# Notebook: a minibinder against a CoA-binding domain protein

The target was a CoA-binding domain-containing protein from Actinomycetes; the chain used may be one domain of it. Domains of this family are known for binding coenzyme A.

Target sequence: MDRYAAGVVHGMGDLAEEVLAAANTIAVVGLSRDPAKAAHGVPAALQAYGFRIIPVHPVADELLGEKVYRSLSDIPEPVDVVDVFRPAPEAAGIAEQAVAIGAKALWLQQGIVSPEARAIAEGAGLDYVEDRCMAVVRAVAGISKN

The binder was an 85-residue helical minibinder.

Starting design: RPLSLEEIFDKFRRRVRMSESRFERLARAMEEMVELERAAARGQSRAEREREFERLMRQIGDMFGLPDDPAFRELVRDLRDLLLQ

Computed backbone of the complex, before any changes:
Amino acid sequence: MDRYAAGVVHGMGDLAEEVLAAANTIAVVGLSRDPAKAAHGVPAALQAYGFRIIPVHPVADELLGEKVYRSLSDIPEPVDVVDVFRPAPEAAGIAEQAVAIGAKALWLQQGIVSPEARAIAEGAGLDYVEDRCMAVVRAVAGISKN
Amino acid sequence: RPLSLEEIFDKFRRRVRMSESRFERLARAMEEMVELERAAARGQSRAEREREFERLMRQIGDMFGLPDDPAFRELVRDLRDLLLQ
Repeated sequence: MDRYAAGVVHGMGDLAEEVLAAANTIAVVGLSRDPAKAAHGVPAALQAYGFRIIPVHPVADELLGEKVYRSLSDIPEPVDVVDVFRPAPEAAGIAEQAVAIGAKALWLQQGIVSPEARAIAEGAGLDYVEDRCMAVVRAVAGISKN
Repeated sequence: RPLSLEEIFDKFRRRVRMSESRFERLARAMEEMVELERAAARGQSRAEREREFERLMRQIGDMFGLPDDPAFRELVRDLRDLLLQ
């Protein structure tokens, strides 16, 4: 019987865990230079478990030892998940970019919800996760790419 | 004197009926989030650390169906106290 709806609504494991289990390359929009921020520590934790992290940031040149791109459209390789650490009003535009680059999923981090981003992502066939900490989902599911 | 990480989880384990594998998943996830918060602590106020820690623990509790369980809430408090030593 289908339990995906309950997991999606409560942010439990079925979809969010499935997205991470299938993913290798994660583009992180708003990856922070500040090691005290979740927008830094969460991507660093995923990287430690073997995910390829591609930072997207307006000015930094290198984050987490990786080349930083100014936009999602600048990324020269396939992206499995677009992971968002930007305020909710920006999420719809980022959803459009995620669709345009052919990402498989859009993930809005903890505290970020957007009906507009959901409509864009789901309408284009992307998996959509919101209001979830990716590091928590990885840890609970025990996912490692190492 | 403050409890060790092991003592904190042992106290919780004695109060909650849970399979060994489910407990191991819970404990591993909570330990990883404690380590995440410790790595981030430089540059955060105590209040910011507590809010972020509570937010992460709530998500773990939700995934295990435990957010209001008294033993789980005590576990979260004990881990928070350990983090702030």

The effects described here, structures and outcomes alike, are plausible but unverified: they were computed with a structural model, not measured.

## The site and the starting interface

The site combines small and greasy helix residues (A38, G41, V42, A45, A135 to V137, A139 to A141) with charged and polar ones (E17, Y49, R138) and loops around A36, Q110 and D131 to C133.

Binder helix 2 lay along one side. Its R25 hydrogen-bonded to the backbone of target V140, E32 formed a salt bridge with target R138, and A29, M33 and L36 filled in between. Binder helix 3 supplied R55, L56, Q59, M63 and F64, while Q44, in the loop between the helices, held the backbone of target A36.

Mutations were tried on the best design so far, called the baseline.

## R25W, L56F and R58Q

This design changed R to W at position 25, L to F at position 56 and R to Q at position 58. In the baseline, R25 bonded to the backbone of V140, L56 lay against target C133 and V136, and R58 had no steady contact.

Together, the mutations were predicted to render the binder much less sticky toward the target, so the baseline stayed. The model gave no trustworthy placement, so new contacts cannot be read. Losing R25's charge and polarity may have contributed, but the three changes were not separated.

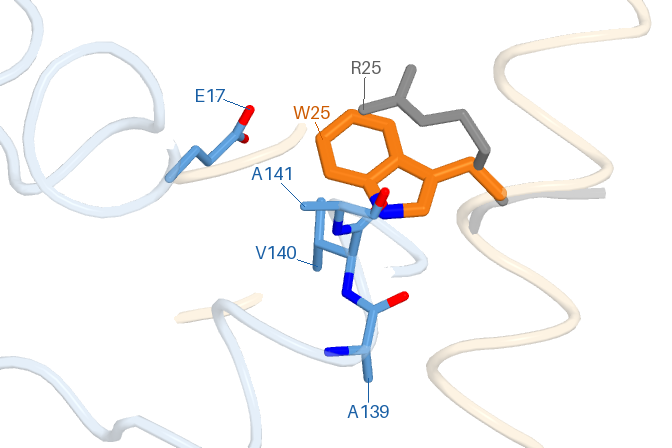
R25W, with the old side chain gray, the new one orange and target residues E17, A139, V140 and A141 blue; the variant is laid onto the earlier pose. In every panel, a dashed line is a polar contact in that particular model; some don't hold up in repeat predictions, and the text doesn't count them.

## E32H

E to H at position 32 replaced a helix 2 acid that paired with target R138 and rested against A139.

Carrying E32H, the binder was predicted to attach far less firmly, and the baseline was kept. H32 still hydrogen-bonded to R138 and touched A139, but the salt bridge was gone, as were A29's contacts with A139 and V140. Histidine lacks glutamate's full negative charge, probably a poorer match for an arginine.

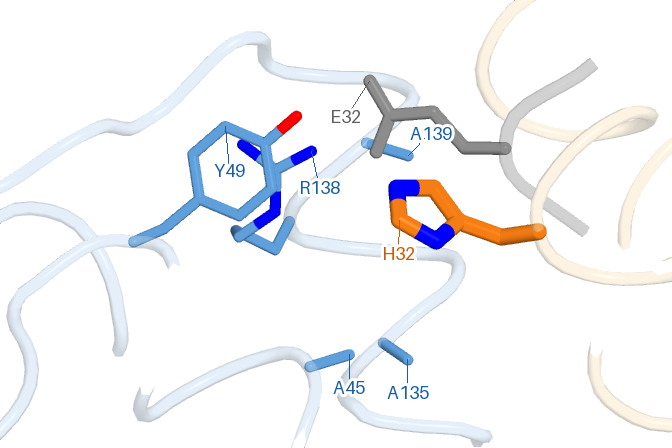
E32H beside target residues A45, Y49, A135, R138 and A139.

## A29I, A40N and Q59K

Here A became I at position 29, A became N at position 40 and Q became K at position 59. A29 had rested on target A139 and V140, and A40 on A36. Q59 had bonded to the Q110 side chain and to the backbones of D131 and C133.

The triple variant's predicted engagement with the target faded sharply; the baseline did not change. No reliable pose emerged. Lysine cannot both donate and accept hydrogen bonds as glutamine's amide can, which may have mattered, though the blame cannot be divided.

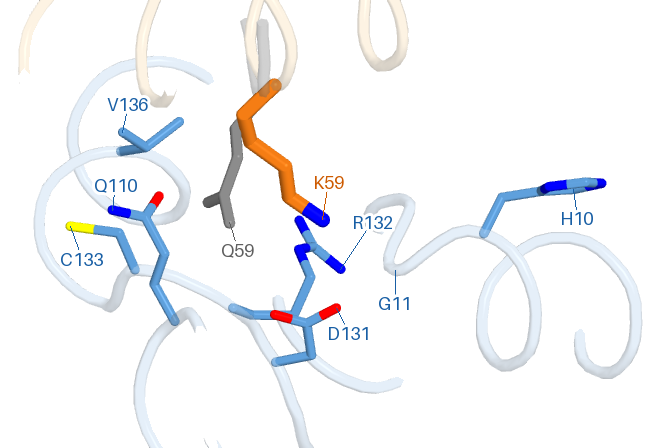
Q59K, laid onto the earlier pose, with target residues H10, G11, Q110, D131, R132, C133 and V136.

## I60E

I to E at position 60 changed a helix 3 residue that only brushed target V136 and V140.

Binder with I60E: a much weaker predicted hit than the baseline, which therefore stood. The model could not place this variant with confidence. The likely reason is that a charged side chain is poorly suited to a greasy patch of valines.

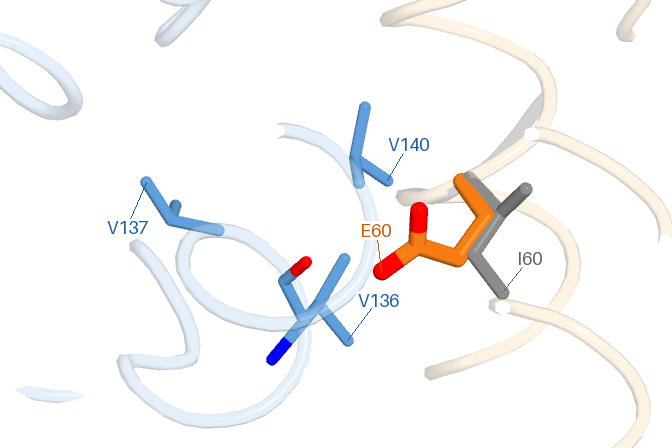
I60E, laid onto the earlier pose, near target residues V136, V137 and V140.

## A29N and R55E

This design paired A to N at position 29 with R to E at position 55. A29 lay on target A139 and V140; R55, on helix 3, lay against target Q110.

A29N with R55E: a much worse binder, by prediction, and not carried forward. Again there was no dependable pose. Polar asparagine may sit badly against A139 and V140, but the reversed charge at 55 could equally have been responsible.

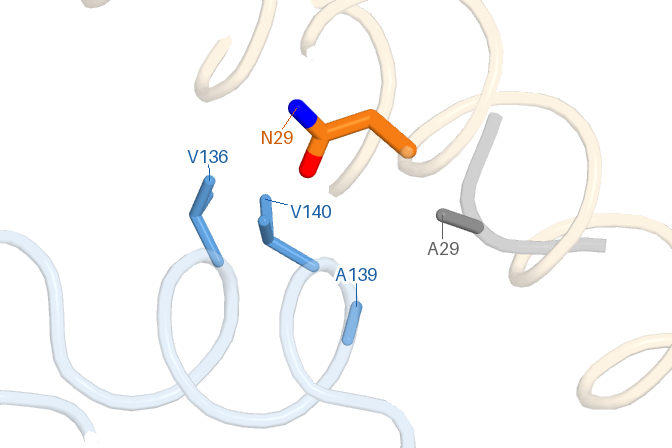
A29N near target residues V136, A139 and V140.

## E50A

E to A at position 50 altered a helix 3 residue with no steady contact with the target.

With E50A engineered in, the target was predicted to find the binder a tighter partner, and this design became the new baseline. A50 made no steady contact either, so the interface does not explain the gain.

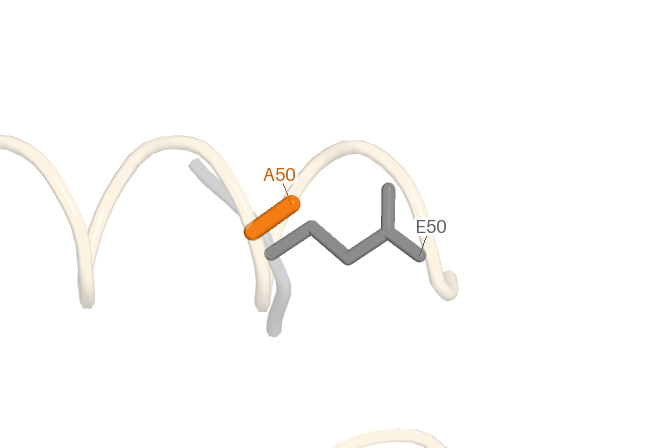
E50A, with no target residue close enough to be drawn.

## E6P, A40T and I60V

On the E50A baseline, E became P at position 6, A became T at position 40 and I became V at position 60. E6, on helix 1, touched nothing on the target; A40 rested on A36 and I60 on V136.

The combination was predicted to render the binder less sticky toward the target, and the baseline held. T40 now lay against K37 and G41, and V60 reached both V136 and V140. Those contacts do not account for the loss; proline's tendency to disrupt helices is one possible cause.

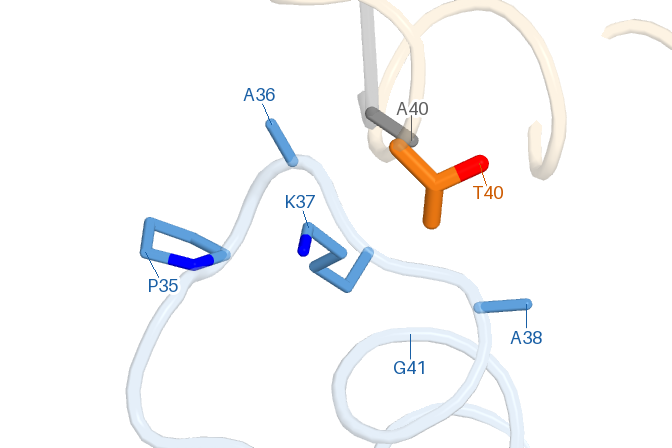
A40T with target residues P35, A36, K37, A38 and G41.

## A29G, A40T and F64L

A to G at position 29 came with A to T at position 40 and F to L at position 64. A29 lay on A139 and V140, A40 on A36, and F64, on helix 3, on V140.

Carrying these three, the binder was predicted to attach more firmly, and it became the new baseline. The changed residues themselves touched less: G29 and T40 only grazed the target, and L64 lost contact. Elsewhere, R25 gained a salt bridge with target E17 and R28 bonded to the backbone of A139. Smaller side chains may have allowed helix 2 to settle differently, but no single mutation can be credited.

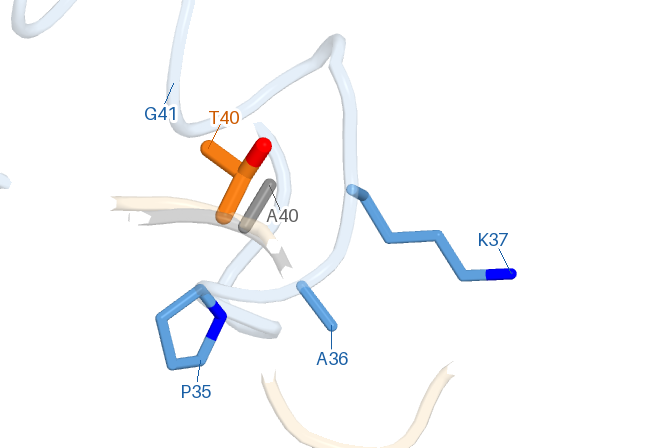
A40T with target residues P35, A36, K37 and G41.

## R25E, A39F and Q59D

R to E at position 25, A to F at position 39 and Q to D at position 59 were made together. R25 now paired with target E17, A39 skimmed P35, and Q59 bonded to Q110 and the backbone of C133.

The variant's predicted engagement faded sharply, leaving the baseline in place. No confident pose was found. An acid at 25 would probably repel target E17, though the other two changes may also have contributed.

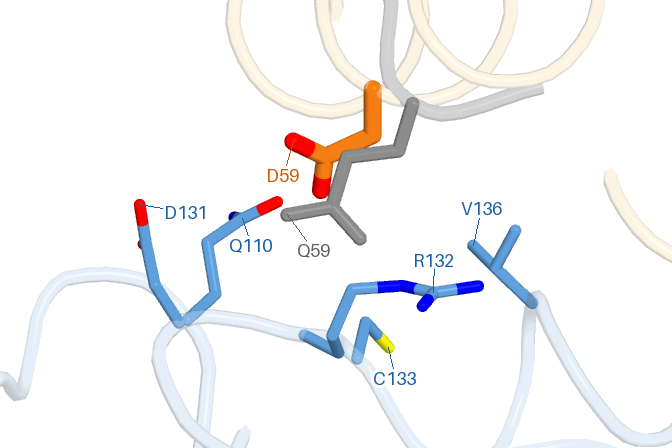
Q59D, laid onto the earlier pose, with target residues Q110, D131, R132, C133 and V136.

## R17D, R42F and M63Y

R to D at position 17, R to F at position 42 and M to Y at position 63 formed the next design. R17 had no steady contact, R42 brushed A36, and M63 lay against E17, V137 and V140.

Binder with R17D, R42F and M63Y: a much weaker predicted hit than the baseline, which was retained. F42 rested on A36 and Y63 hydrogen-bonded to E17, but Y63 lost V137, and E32 lost its hydrogen bond to Y49. Tyrosine's rigid ring may fit less well than flexible methionine, although the effects were not separated.

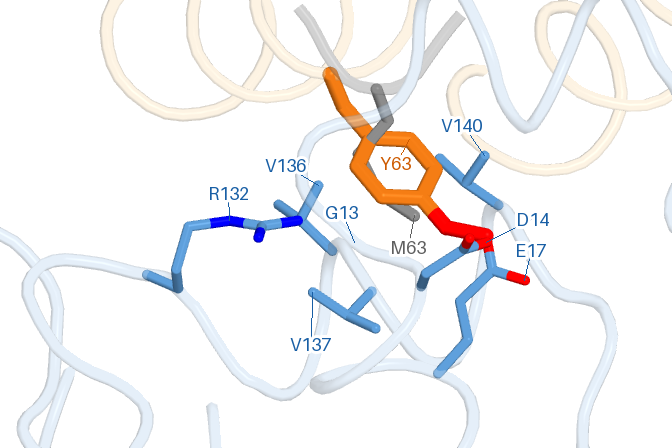
M63Y with target residues G13, D14, E17, R132, V136, V137 and V140.

## L36I, A39G and R55M

This design changed L to I at position 36, A to G at position 39 and R to M at position 55. L36 lay on G41, A39 grazed P35, and R55 lay along Q110.

L36I with A39G and R55M: a much worse binder, by prediction, so the baseline was unchanged. I36 left G41 for slight contact with V42 and A135, M55 barely reached Q110, and Q44 lost its bond to the A36 backbone. Methionine lacks arginine's charge and may suit polar Q110 less well, but the loss belongs to the set.

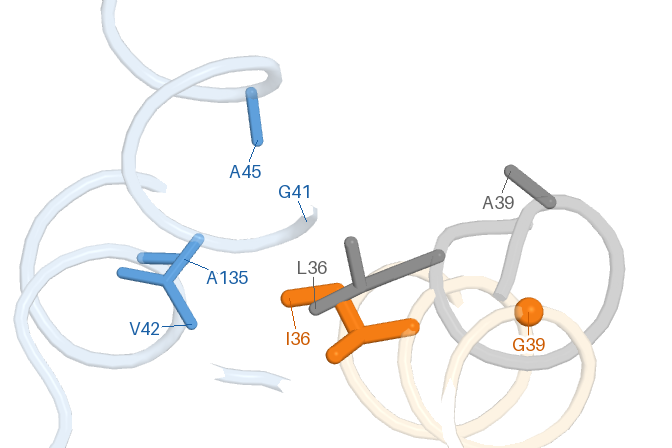
L36I and A39G with target residues G41, V42, A45 and A135.

## G29V

G to V at position 29 tested a larger residue where glycine only skimmed A139 and V140.

With G29V engineered in, the target was predicted to find the binder a much looser partner, and G29 stayed. V29 rested squarely on A139 and V140, yet R25 lost its salt bridge with E17 and R28 lost contacts with A139 and V140. The added bulk probably cost more around it than it gained.

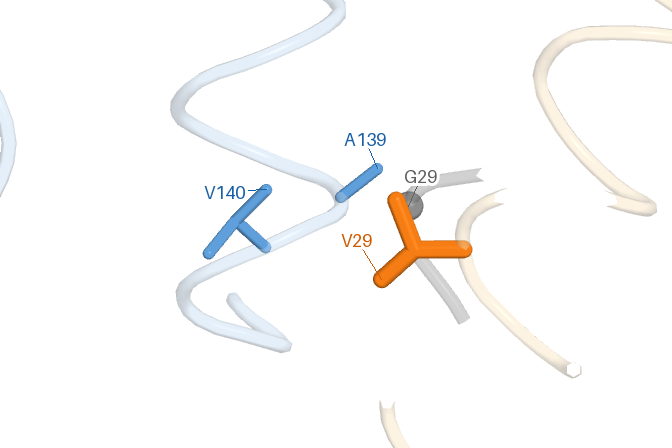
G29V with target residues A139 and V140.

## R22K, E52R and L64M

R to K at position 22, E to R at position 52 and L to M at position 64 were combined. R22 and L64 had no steady contact; E52 slightly touched A38 and Q110.

The trio was predicted to render the binder much less sticky toward the target, and the baseline remained. R52 bonded to the backbone of A36 and M64 grazed V140, while R28 lost A139. The added contacts leave the size of the drop unexplained.

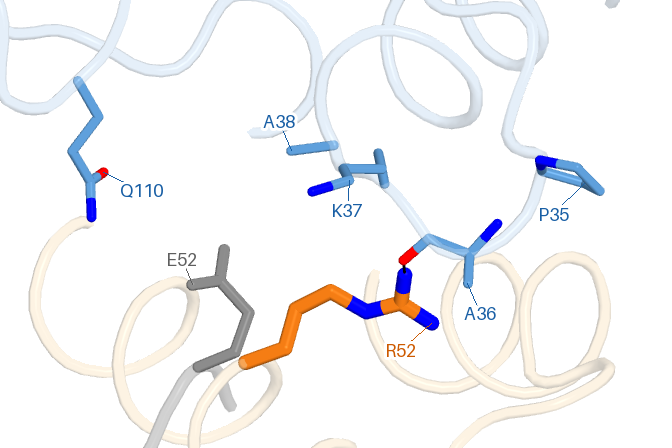
E52R with target residues P35, A36, K37, A38 and Q110.

## R22N

R to N at position 22 changed a helix 2 residue without steady contact.

Carrying R22N, the binder was predicted to attach with about equal firmness, so the baseline was not replaced. N22 also touched nothing steadily, which fits a position outside the main interface.

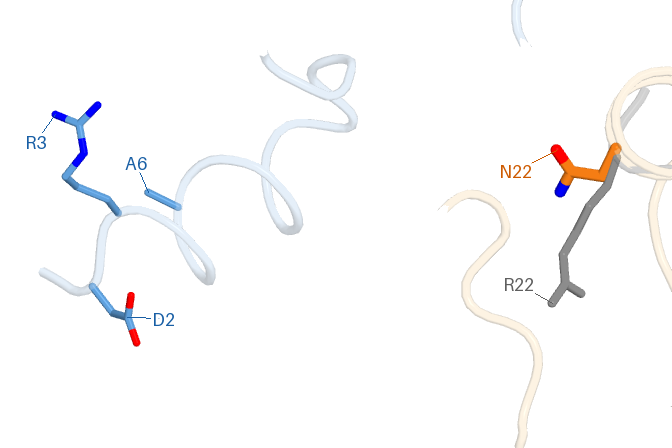
R22N near target residues D2, R3 and A6.

## I60V

I to V at position 60 was now tried alone. I60 lay against V140.

The I60V variant's predicted engagement faded sharply, and I60 was kept. V60 still met V140, and R55 even gained a salt bridge with D131, but R28 lost A139 and G142, and M33 lost A135. Valine is smaller, so it may fill the space less well.

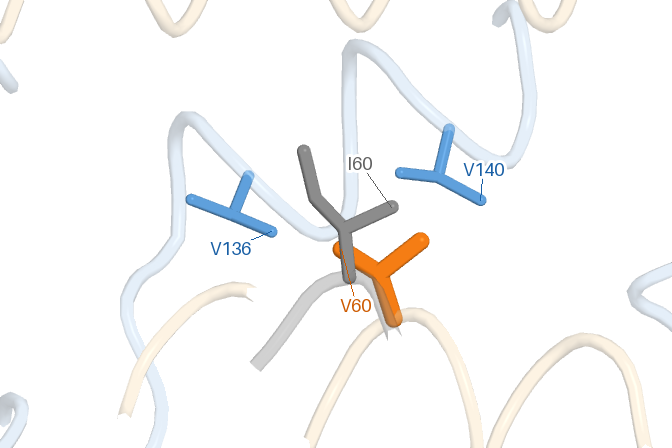
I60V with target residues V136 and V140.

## Q44V

Q to V at position 44 replaced the loop residue that bonded to the backbone of A36.

Binder with Q44V: a much weaker predicted hit than the baseline, which kept Q44. V44 had no steady contact, and E32 lost its links to Y49 and R138. Valine's side chain cannot hydrogen-bond, a likely reason for the loss.

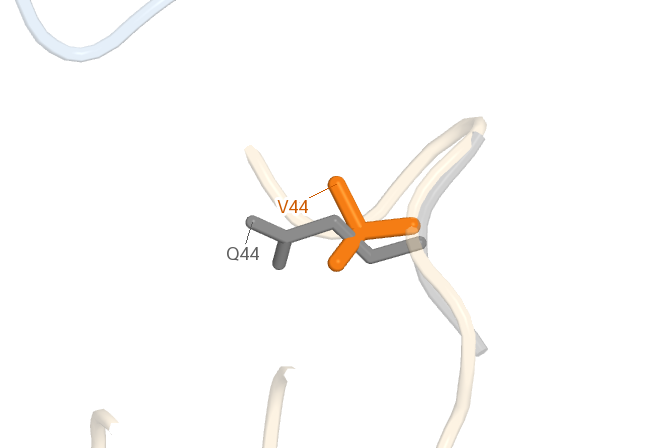
Q44V, with the old binder laid onto the new pose and no target residue close enough to be drawn.

## M33I and Q44V

Q44V returned, joined by M to I at position 33. M33 lay against A135 and V136; Q44 again held the A36 backbone.

M33I with Q44V: a worse binder, by prediction, though not by the large margin seen with Q44V alone. The baseline stood. I33 kept V136 but not A135, V44 again made no steady contact, and E32 lost Y49. The missing Q44 bond probably still hurt; why the drop was smaller is unclear.

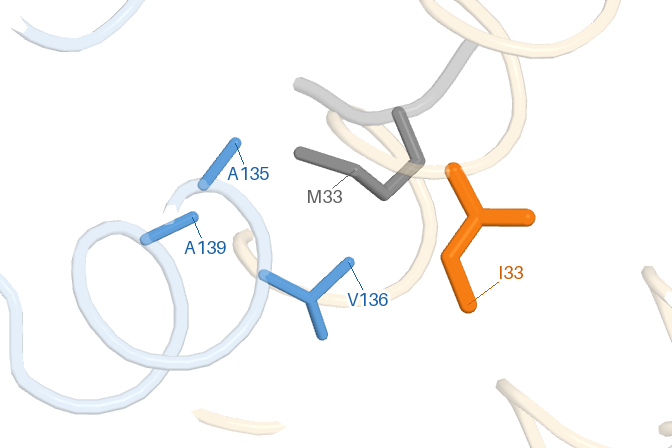
M33I with target residues A135, V136 and A139.

## R22S and M30A

R to S at position 22 and M to A at position 30 changed two helix 2 residues with no steady contacts.

With both engineered in, the target was predicted to find the binder a tighter partner, and this design became the new baseline. Neither new residue touched the target steadily. Q59 gained a bond to the D131 backbone but lost its hydrogen bond to Q110, a trade that does not clearly explain the gain.

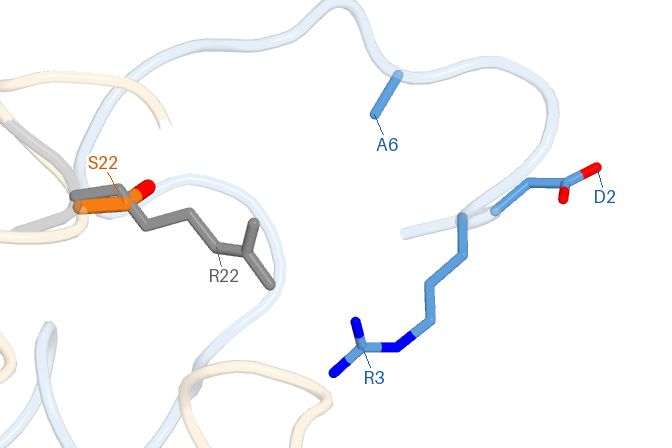
R22S near target residues D2, R3 and A6.

## R17P

R to P at position 17 changed a loop residue without steady contact.

R17P was predicted to render the binder neither clearly more nor less sticky, so the baseline was kept. P17 made no steady contact either, consistent with a position away from the interface.

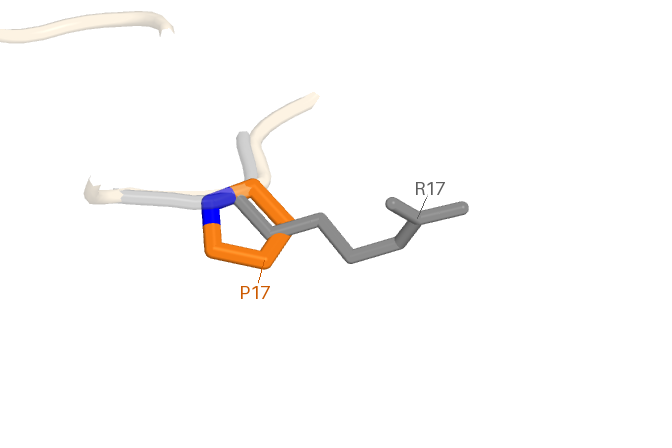
R17P, with no target residue close enough to be drawn.

## The best design

The overall best was the design completed by R22S and M30A, which also carried E50A, A29G, A40T and F64L. It was predicted to bind far better than the starting design.

Final design: RPLSLEEIFDKFRRRVRMSESSFERLARGAEEMVELERATARGQSRAERAREFERLMRQIGDMLGLPDDPAFRELVRDLRDLLLQ

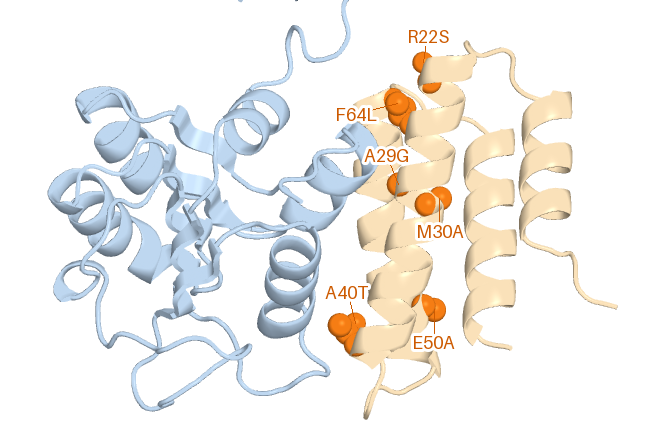
The whole final complex, with the target pale blue, the binder pale orange and side chains that differ from the start shown as orange spheres.

## What this target wants from a binder

On helix 2, the predictions favor arginine at 25, facing target E17, and glutamate at 32, facing R138 and Y49. Swapping E32 for histidine alone was costly; the R25 changes failed only in company. R28 adds bonds to the backbones of A139 and V140 but was never mutated. At 29, the predictions favor glycine over valine; isoleucine and asparagine failed only within combinations.

Between the helices, position 44 needs a side chain that can hydrogen-bond to the A36 backbone, as glutamine does. On helix 3, position 60 wants isoleucine: both glutamate and the smaller valine were costly alone. Glutamine at 59 suits the polar loop at Q110 and D131 to C133, while lysine and aspartate there appeared only in failed sets. Greasy M33, L36, L56 and M63 complete the contact surface, with less certain evidence about their replacements.

Away from the contacts, E50A helped alone, and positions 17 and 22 each tolerated a single change. The predictions favor keeping the charge pairs and the Q44 bond, avoiding bulk at 29 and charge at 60, and not assuming that an extra contact means a better binder.